# Fitting a minibinder to a phycobilisome protein

A surface that mixes oily side chains with charged ones poses an awkward problem. Covering the oily groups releases water favorably, but covering a charge is costly unless the binder supplies a polar partner. This largely helical site on a phycobilisome protein from Bacillaceae has both kinds of chemistry, with aromatic rings and valines set among acids and bases.

Target sequence: MENKYKSVIDEAVVKLYDRYPELDEKYGEAGRKKCYEDNIHHFNYLESAADVGESKVFSDYALWLNSVLVSRGMKSDHLIDNFNCIMESLEETGVEKGEAFKLYLKQAIEAIQSADREEPTSS

Starting 64-residue minibinder: FIPFSPEEKHPNGQISLNFARSLLESGRKEKARILAERLIERNPEFFSEEQLEQLREIIREALQ

Predicted starting complex, target first:
């Protein structure tokens, strides 16, 4: 798929797998392909949020995604650091709307961290 | 890292659809139209066929 954010996404995925090399061991090439696809979804929602000037468009998507990944045994840290890697890549590349995207990513990280504090496990 | 099922995707679709509807109902017709158009264009796999039709209805009402 041709995506105008391909370069930013490619860099972000490399950064993420440098930070979490065990993802390659655990999920293999299929997992890496899925990670690229997830990052395409991230940018689809970031662009829509920017088009209407509403951060909630991205934050709601991020909260949903994190809840699904956590229910499958992943940690919020994985998605949070995916978003951190995107912000680093945006800073390095200087794409149009990059400042808005970074703001939305930061707000989504805060929403995830806030939800983690408000959902204590029993015991 | 693991593919999502439609049953996992459609709740996300419903959340964004609800927000588009709230924009329309609060009188922000242009934002509601743009958001609904972008959701159909960029993320159709997150919506059932009925949800896609509801997005189309938001667009039509916003253009009245």
């Amino acid at each position: 798929m041709e995506n105008k954010y391909k370069s930013v996404i490619d860099e972000a995925v490399v950064k993420l797998y440098d930070r979490y090399p065990e993802l390659d061991e655990k999920y293999g090439e299929a997992g890496r392909k899925k990670c690229y696809e997830d990052n395409i979804h991230h940018f689809n929602y970031l662009e829509s949020a920017a088009d209407v000037g509403e951060s909630k468009v991205f934050s709601d998507y991020a909260l949903w995604l994190n809840s699904v990944l956590v229910s499958r045994g992943m940690k919020s840290d994985h998605l949070i650091d995916n978003f951190n890697c995107i912000m680093e890549s945006l800073e390095e590349t200087g794409v149009e709307k990059g400042e808005a995207f970074k703001l939305y990513l930061k707000q989504a990280i805060e929403a995830i961290q806030s939800a983690d504090r408000e959902e204590p496990t029993s015991s | 890292f693991i593919p999502f099922s439609p049953e996992e995707k459609h709740p996300n679709g419903q959340i964004s659809l609800n927000f588009a509807r709230s924009l329309l109902e609060s009188g922000r017709k242009e934002k509601a139209r743009i958001l609904a158009e972008r959701l159909i264009e960029r993320n159709p796999e997150f919506f059932s066929e009925e949800q896609l039709e509801q997005l189309r209805e938001i667009i039509r009402e916003a253009l009245q």

Every structure and every change in binding described here comes from computation, with none measured in an experiment.

The binder meets the target through an N-terminal loop, two helices and the loops that follow them. Each design mutates the reference, meaning the best binder so far, which is initially the starting sequence. Target residues are labeled as such, and all others belong to the binder.

Design 1. The predicted affinity of the L39I, R42E, E45S variant, set against the reference, comes out far behind. No reliable bound arrangement emerges. In the reference, R42 on helix 2 forms salt bridges with target E47 and D51, loop residue E45 hydrogen-bonds to target H41, and L39 grazes target Y45. A glutamate facing those acids plausibly causes repulsion, though the other mutations may contribute.

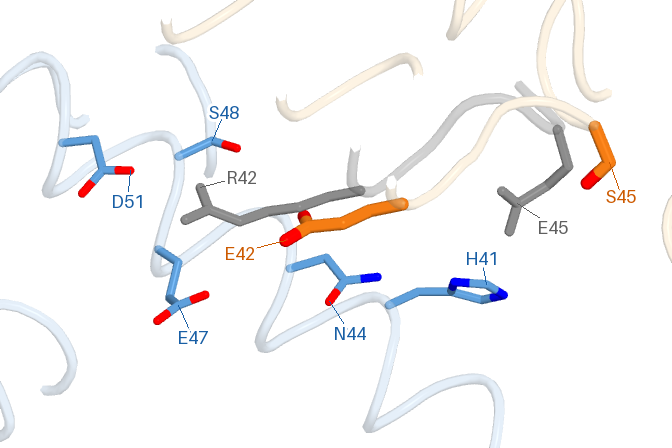
R42E and E45S near target H41, N44, E47, S48 and D51, with old side chains in gray, new ones in orange and target residues in blue. In every panel, a dashed line is a polar contact in that particular model; a bond that most other predictions lack is treated as absent in the text.

Design 2. The L35P, F46Y variant of the binder loses a great deal of predicted affinity. Its position on the target is uncertain. L35 on helix 2 normally rests against target V57, and loop residue F46 against target H41, Y45 and W64. Proline may disrupt the helix, and tyrosine adds a hydroxyl that could be costly to bury.

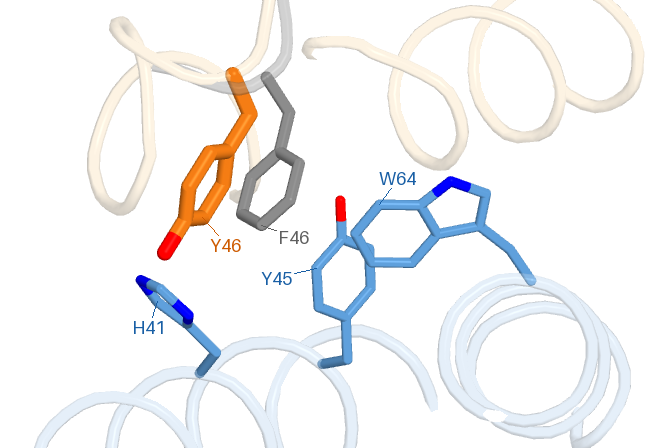
F46Y beside target H41, Y45 and W64, with the variant superimposed on the reference pose.

Design 3. As a result of I2P and N12M, predicted affinity toward the target is gained. In the N-terminal loop, I2 touches only target R72; proline gives up a backbone hydrogen bond there but also reaches target Y27, L69 and M74. On helix 1, methionine trades the N12 hydrogen bond to target Y45 for packing against target Y45, D60 and Y61, while keeping target W64. Either mutation could help by burying more nonpolar surface. This becomes the reference.

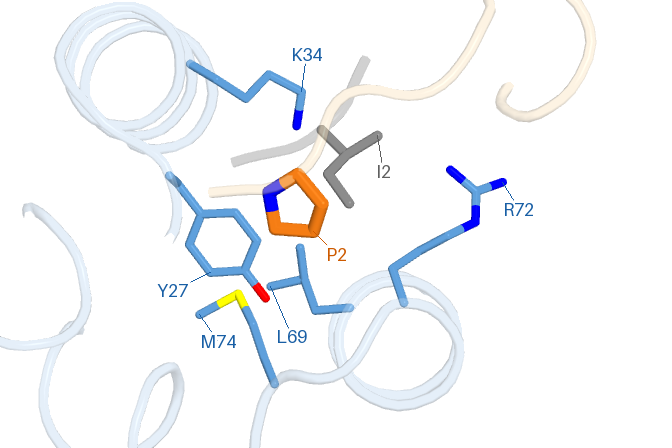
I2P among target Y27, K34, L69, R72 and M74.

Design 4. Scoring S16N with L39F suggests better binding to the target. On helix 1, asparagine keeps serine's hydrogen bond to target Y45 and also leans against that residue. On helix 2, phenylalanine extends leucine's contact with target Y45 to target V57. L35 picks up target V52, while M12 leaves target Y45. The larger side chains seem to fill the space around the tyrosine better, and both carry forward in the new reference.

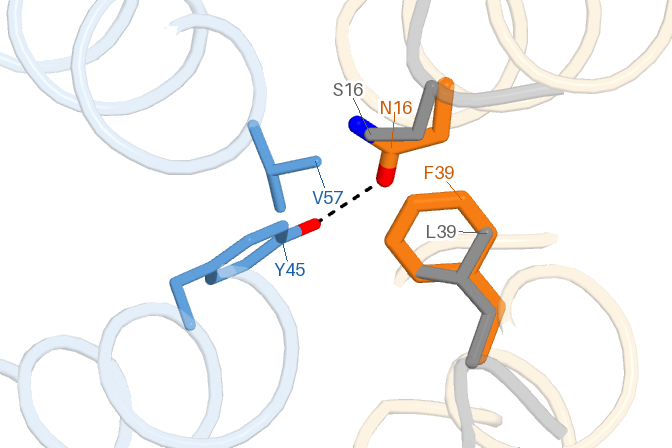
L39F and S16N beside target Y45 and V57.

Design 5. Versus the reference, H10R with R38K is predicted to bind worse. Position 10 on helix 1 has no lasting target contact with either side chain. On helix 2, R38 forms a salt bridge with target D51, whereas the shorter lysine only brushes target S48 and D51. That loss may matter, as may the loosening of contacts at F1 and P2.

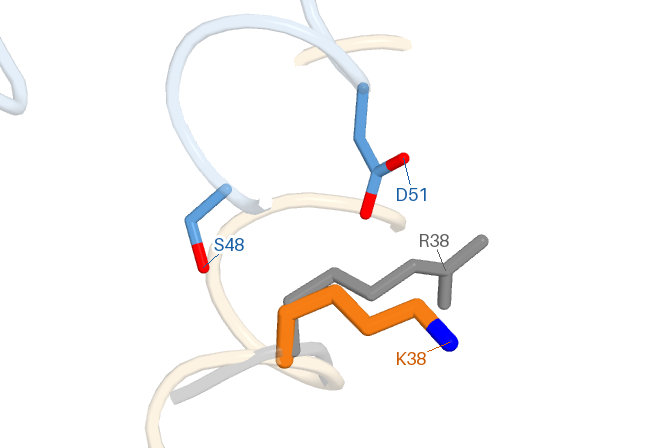
R38K beside target S48 and D51.

Design 6. P11R with R38K is likely a wash for predicted binding. Lysine again gives up the salt bridge to target D51. On helix 1, P11 has no persistent contact, while arginine skims target W64, S67 and V68. It may offset a cost of R38K, but neither mutation is tested alone. The reference stays.

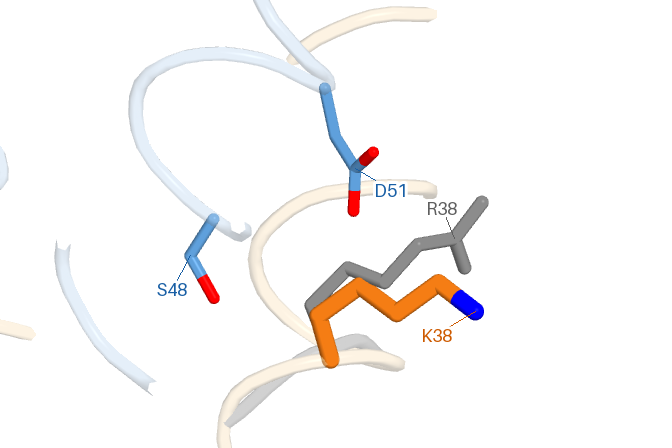
R38K with target S48 and D51.

Design 7. The computed affinity of the S5T, P11R, R38K variant, set against the reference, comes out about even. Threonine in the N-terminal loop lightly touches target R72, where serine has no steady partner. R11 only grazes target W64, and K38 again lacks the salt bridge. Comparison with design 6 suggests that S5T does little, and the reference is unchanged.

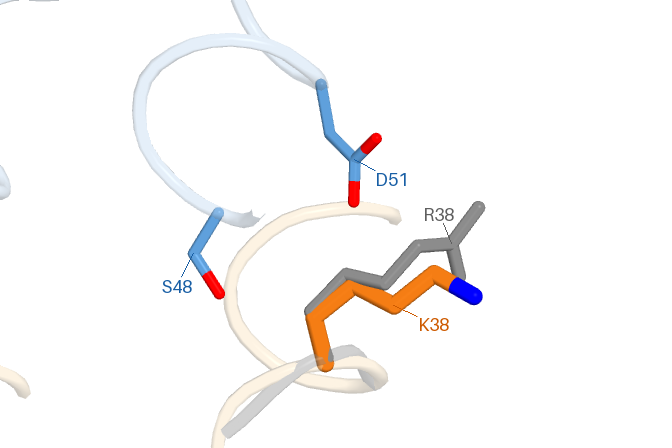
R38K near target S48 and D51.

Design 8. The F1V, F19L, F46L variant loses much of its modelled affinity. At the N-terminus, F1 nestles among target L16, K34, C35, D38, L69 and M74; valine retains only the target L69 packing, with backbone hydrogen bonds to target K34 and D38. Leucine at 19, on helix 1, loses target E54, and leucine at 46 loses target H41 and Y61. Removing these rings together probably leaves too much surface uncovered.

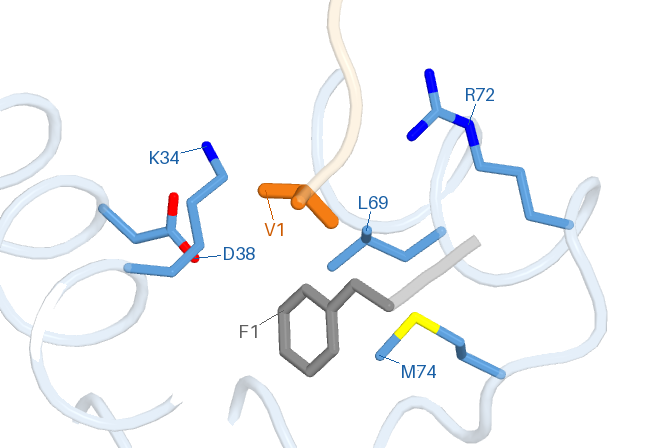
F1V among target K34, D38, L69, R72 and M74, with the old binder superimposed on the new pose.

Design 9. As a result of L35E and E45R, a large amount of predicted affinity is lost. The variant has no dependable placement on the target. L35 sits against target V52 and V57, which offer a carboxylate nothing in return for shedding water. Arginine at 45 could also disturb the hydrogen bond to target H41, so the cause remains unresolved.

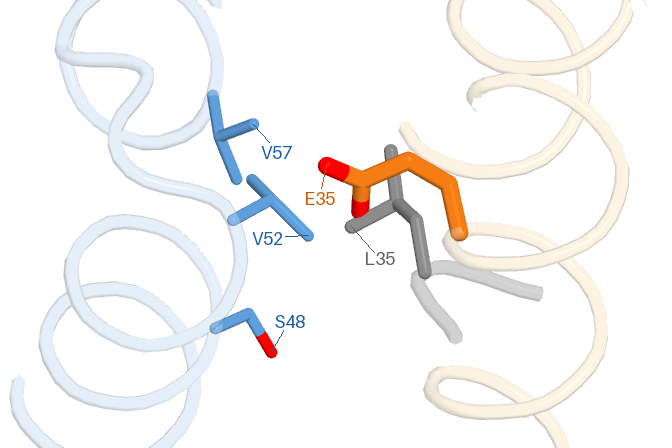
L35E near target S48, V52 and V57.

Design 10. Scoring I15F, F19M and R42N suggests much poorer binding to the target. On helix 1, phenylalanine fails to keep the I15 contact with target D60, and methionine at 19 holds target K56 but loses target E54 and V57. Asparagine at 42 touches only target N44, forfeiting the salt bridges. Contacts thin out at every mutated position, so the cost may be shared.

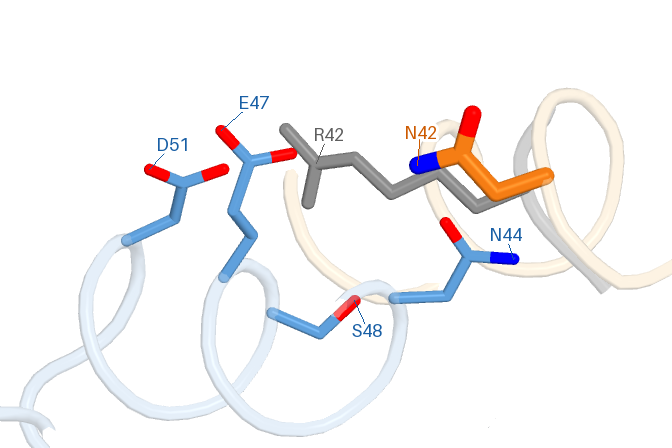
R42N with target N44, E47, S48 and D51.

Design 11. Versus the reference, K31V with I34V is expected to bind about equally well. Both helix 2 positions still lie against target V52, although K31V removes a hydrogen bond to that residue's backbone and a salt bridge to target E54. Those polar links may be worth little because water competes for them. Neither mutation is kept.

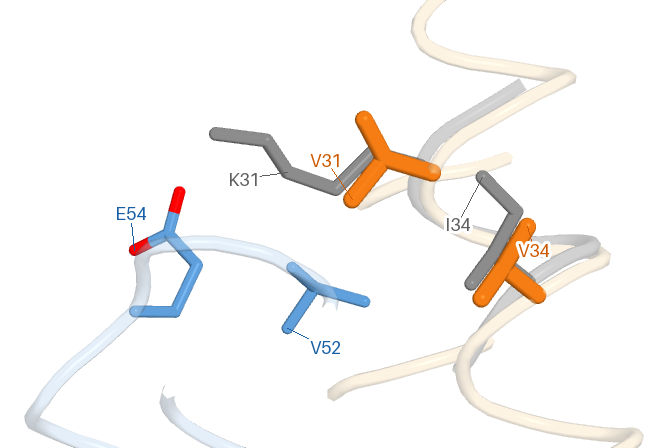
K31V and I34V beside target V52 and E54.

Design 12. The combination F1M, E7A, N43S likely makes little difference to predicted binding. Methionine keeps target L69 and M74 and adds target R72, but loses the ring's other contacts. Position 7 on helix 1 stays clear of the target, and serine at loop position 43 meets target Y45 as asparagine does. New F4 contacts with target L69 and R72 may compensate for the missing ring. The reference stands.

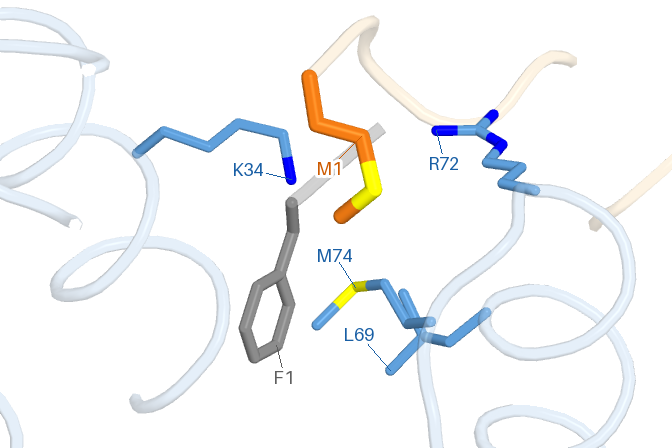
F1M near target K34, L69, R72 and M74, with the old binder overlaid on the new pose.

Design 13. The predicted affinity of the M12I, R42T variant comes out behind that of the reference. Isoleucine keeps methionine's partners, target D60, Y61 and W64. Threonine retains target N44 but loses the salt bridges to target E47 and D51 and the hydrogen bond to target S48. R42T therefore looks the likelier cause, even though R38 picks up target E47 and S48.

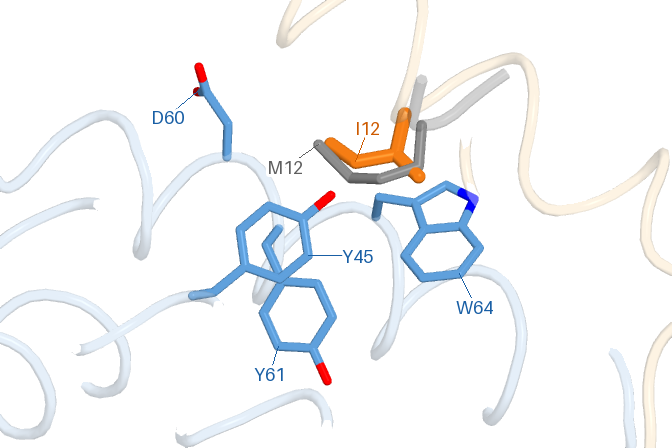
M12I among target Y45, D60, Y61 and W64.

Design 14. The F1L, E8V, L35A variant loses predicted affinity. Leucine at 1 keeps only target M74, and neighboring P2 sheds much of its packing. On helix 1, E8V exchanges a salt bridge with target R72 for contact with target W64 and V68. Alanine at 35 scarcely reaches target V52 and loses target V57. The added contacts apparently cannot cover these losses.

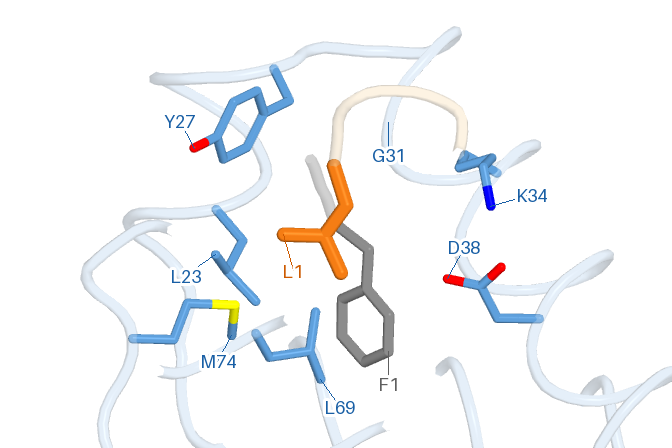
F1L with target L23, Y27, G31, K34, D38, L69 and M74.

Design 15. As a result of F1M, P3E and A36S, computed affinity is lost. Methionine keeps just target L69 and M74. Glutamate at loop position 3 preserves proline's backbone hydrogen bond to target R72 and gains contact with target K34, but lies near the like charge of target E37. Position 36 on helix 2 has no steady contact either way. Since design 12 tolerates F1M, charge repulsion or serine's weaker helix preference may contribute here.

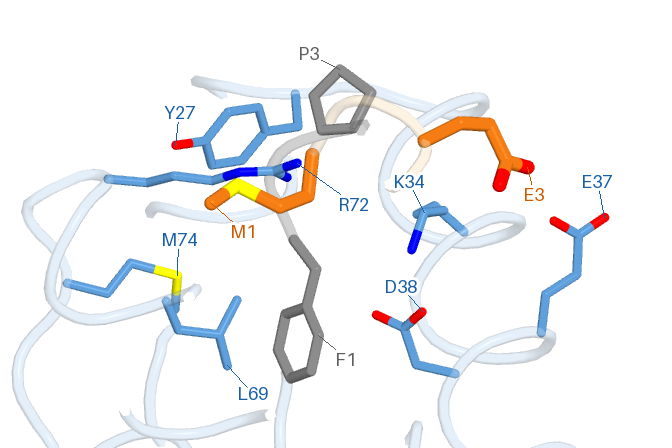
F1M and P3E with target Y27, K34, E37, D38, L69, R72 and M74.

Design 16. Scoring F4L, R42A and E45D suggests poorer binding to the target. In the N-terminal loop, leucine keeps target W64 and V68 but loses target K34 and L65. Alanine at 42 merely rests against target N44, and the shorter aspartate at 45 no longer hydrogen-bonds to target H41. The missing arginine network is a plausible cause, consistent with the other replacements of R42.

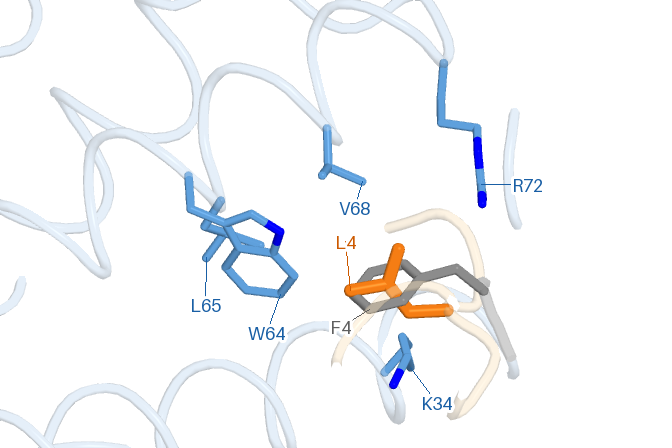
F4L among target K34, W64, L65, V68 and R72.

Design 17. Versus the reference, F39A with F46I is predicted to bind far worse. Alanine loses the packing against target Y45 and V57. Isoleucine only brushes target H41 and Y45, where F46 lies against both as well as target Y61 and W64. Shrinking both side chains probably hollows out the interface around target Y45.

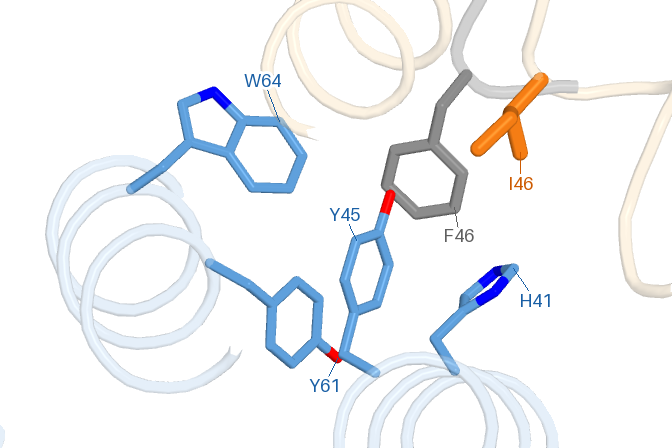
F46I beside target H41, Y45, Y61 and W64.

Design 18. The combination P3E, F4I, P11R is likely an improvement in predicted binding. E3 keeps the backbone hydrogen bond to target R72 and adds packing against target K34, whose positive charge may suit it. I4 holds target W64 and V68 while releasing target K34 and L65, and R11 adds glancing contact with target W64, S67 and V68. P3E and P11R also occur in designs that do not improve, and these modest contact changes do not single out a cause. This becomes the reference.

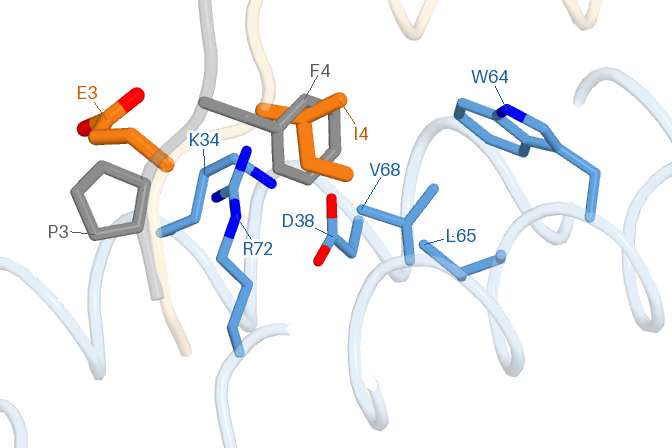
F4I and P3E with target K34, D38, W64, L65, V68 and R72.

Design 18 is the best overall, carrying I2P, P3E, F4I, P11R, N12M, S16N and L39F. It is predicted to bind far better than the starting binder, and its interface is modelled with confidence.

Final sequence: FPEISPEEKHRMGQINLNFARSLLESGRKEKARILAERFIERNPEFFSEEQLEQLREIIREALQ

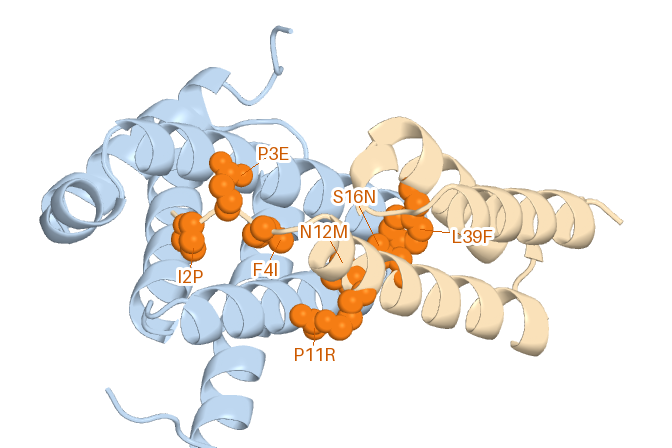
The whole final complex, with the target in pale blue, the binder in pale orange and side chains that differ from the start as orange spheres.

The predictions favor a binder that covers target Y45, V57, Y61 and W64 with substantial nonpolar side chains. That means phenylalanine at 19, 39 and 46, leucine at 35 and methionine at 12, with asparagine at 16 supplying a hydrogen bond to target Y45. Beside this patch, they favor arginine at 42 facing target E47 and D51, since every design that replaces it falls behind. The case for R38 is weaker, and the K31 salt bridge appears dispensable.

In the N-terminal loop, the favored arrangement has F1 and P2 against target L69 and M74, E3 beside target K34, and a hydrophobic residue at 4 on target W64 and V68. Methionine can serve at position 1 in at least one setting.

The predictions argue against acidic or short side chains at 42, against proline, glutamate or alanine at 35, and against replacing F46 or stripping several interface rings at once. Because the mutations come in groups, these preferences are firmest where different designs point the same way, at positions 35, 42 and 46.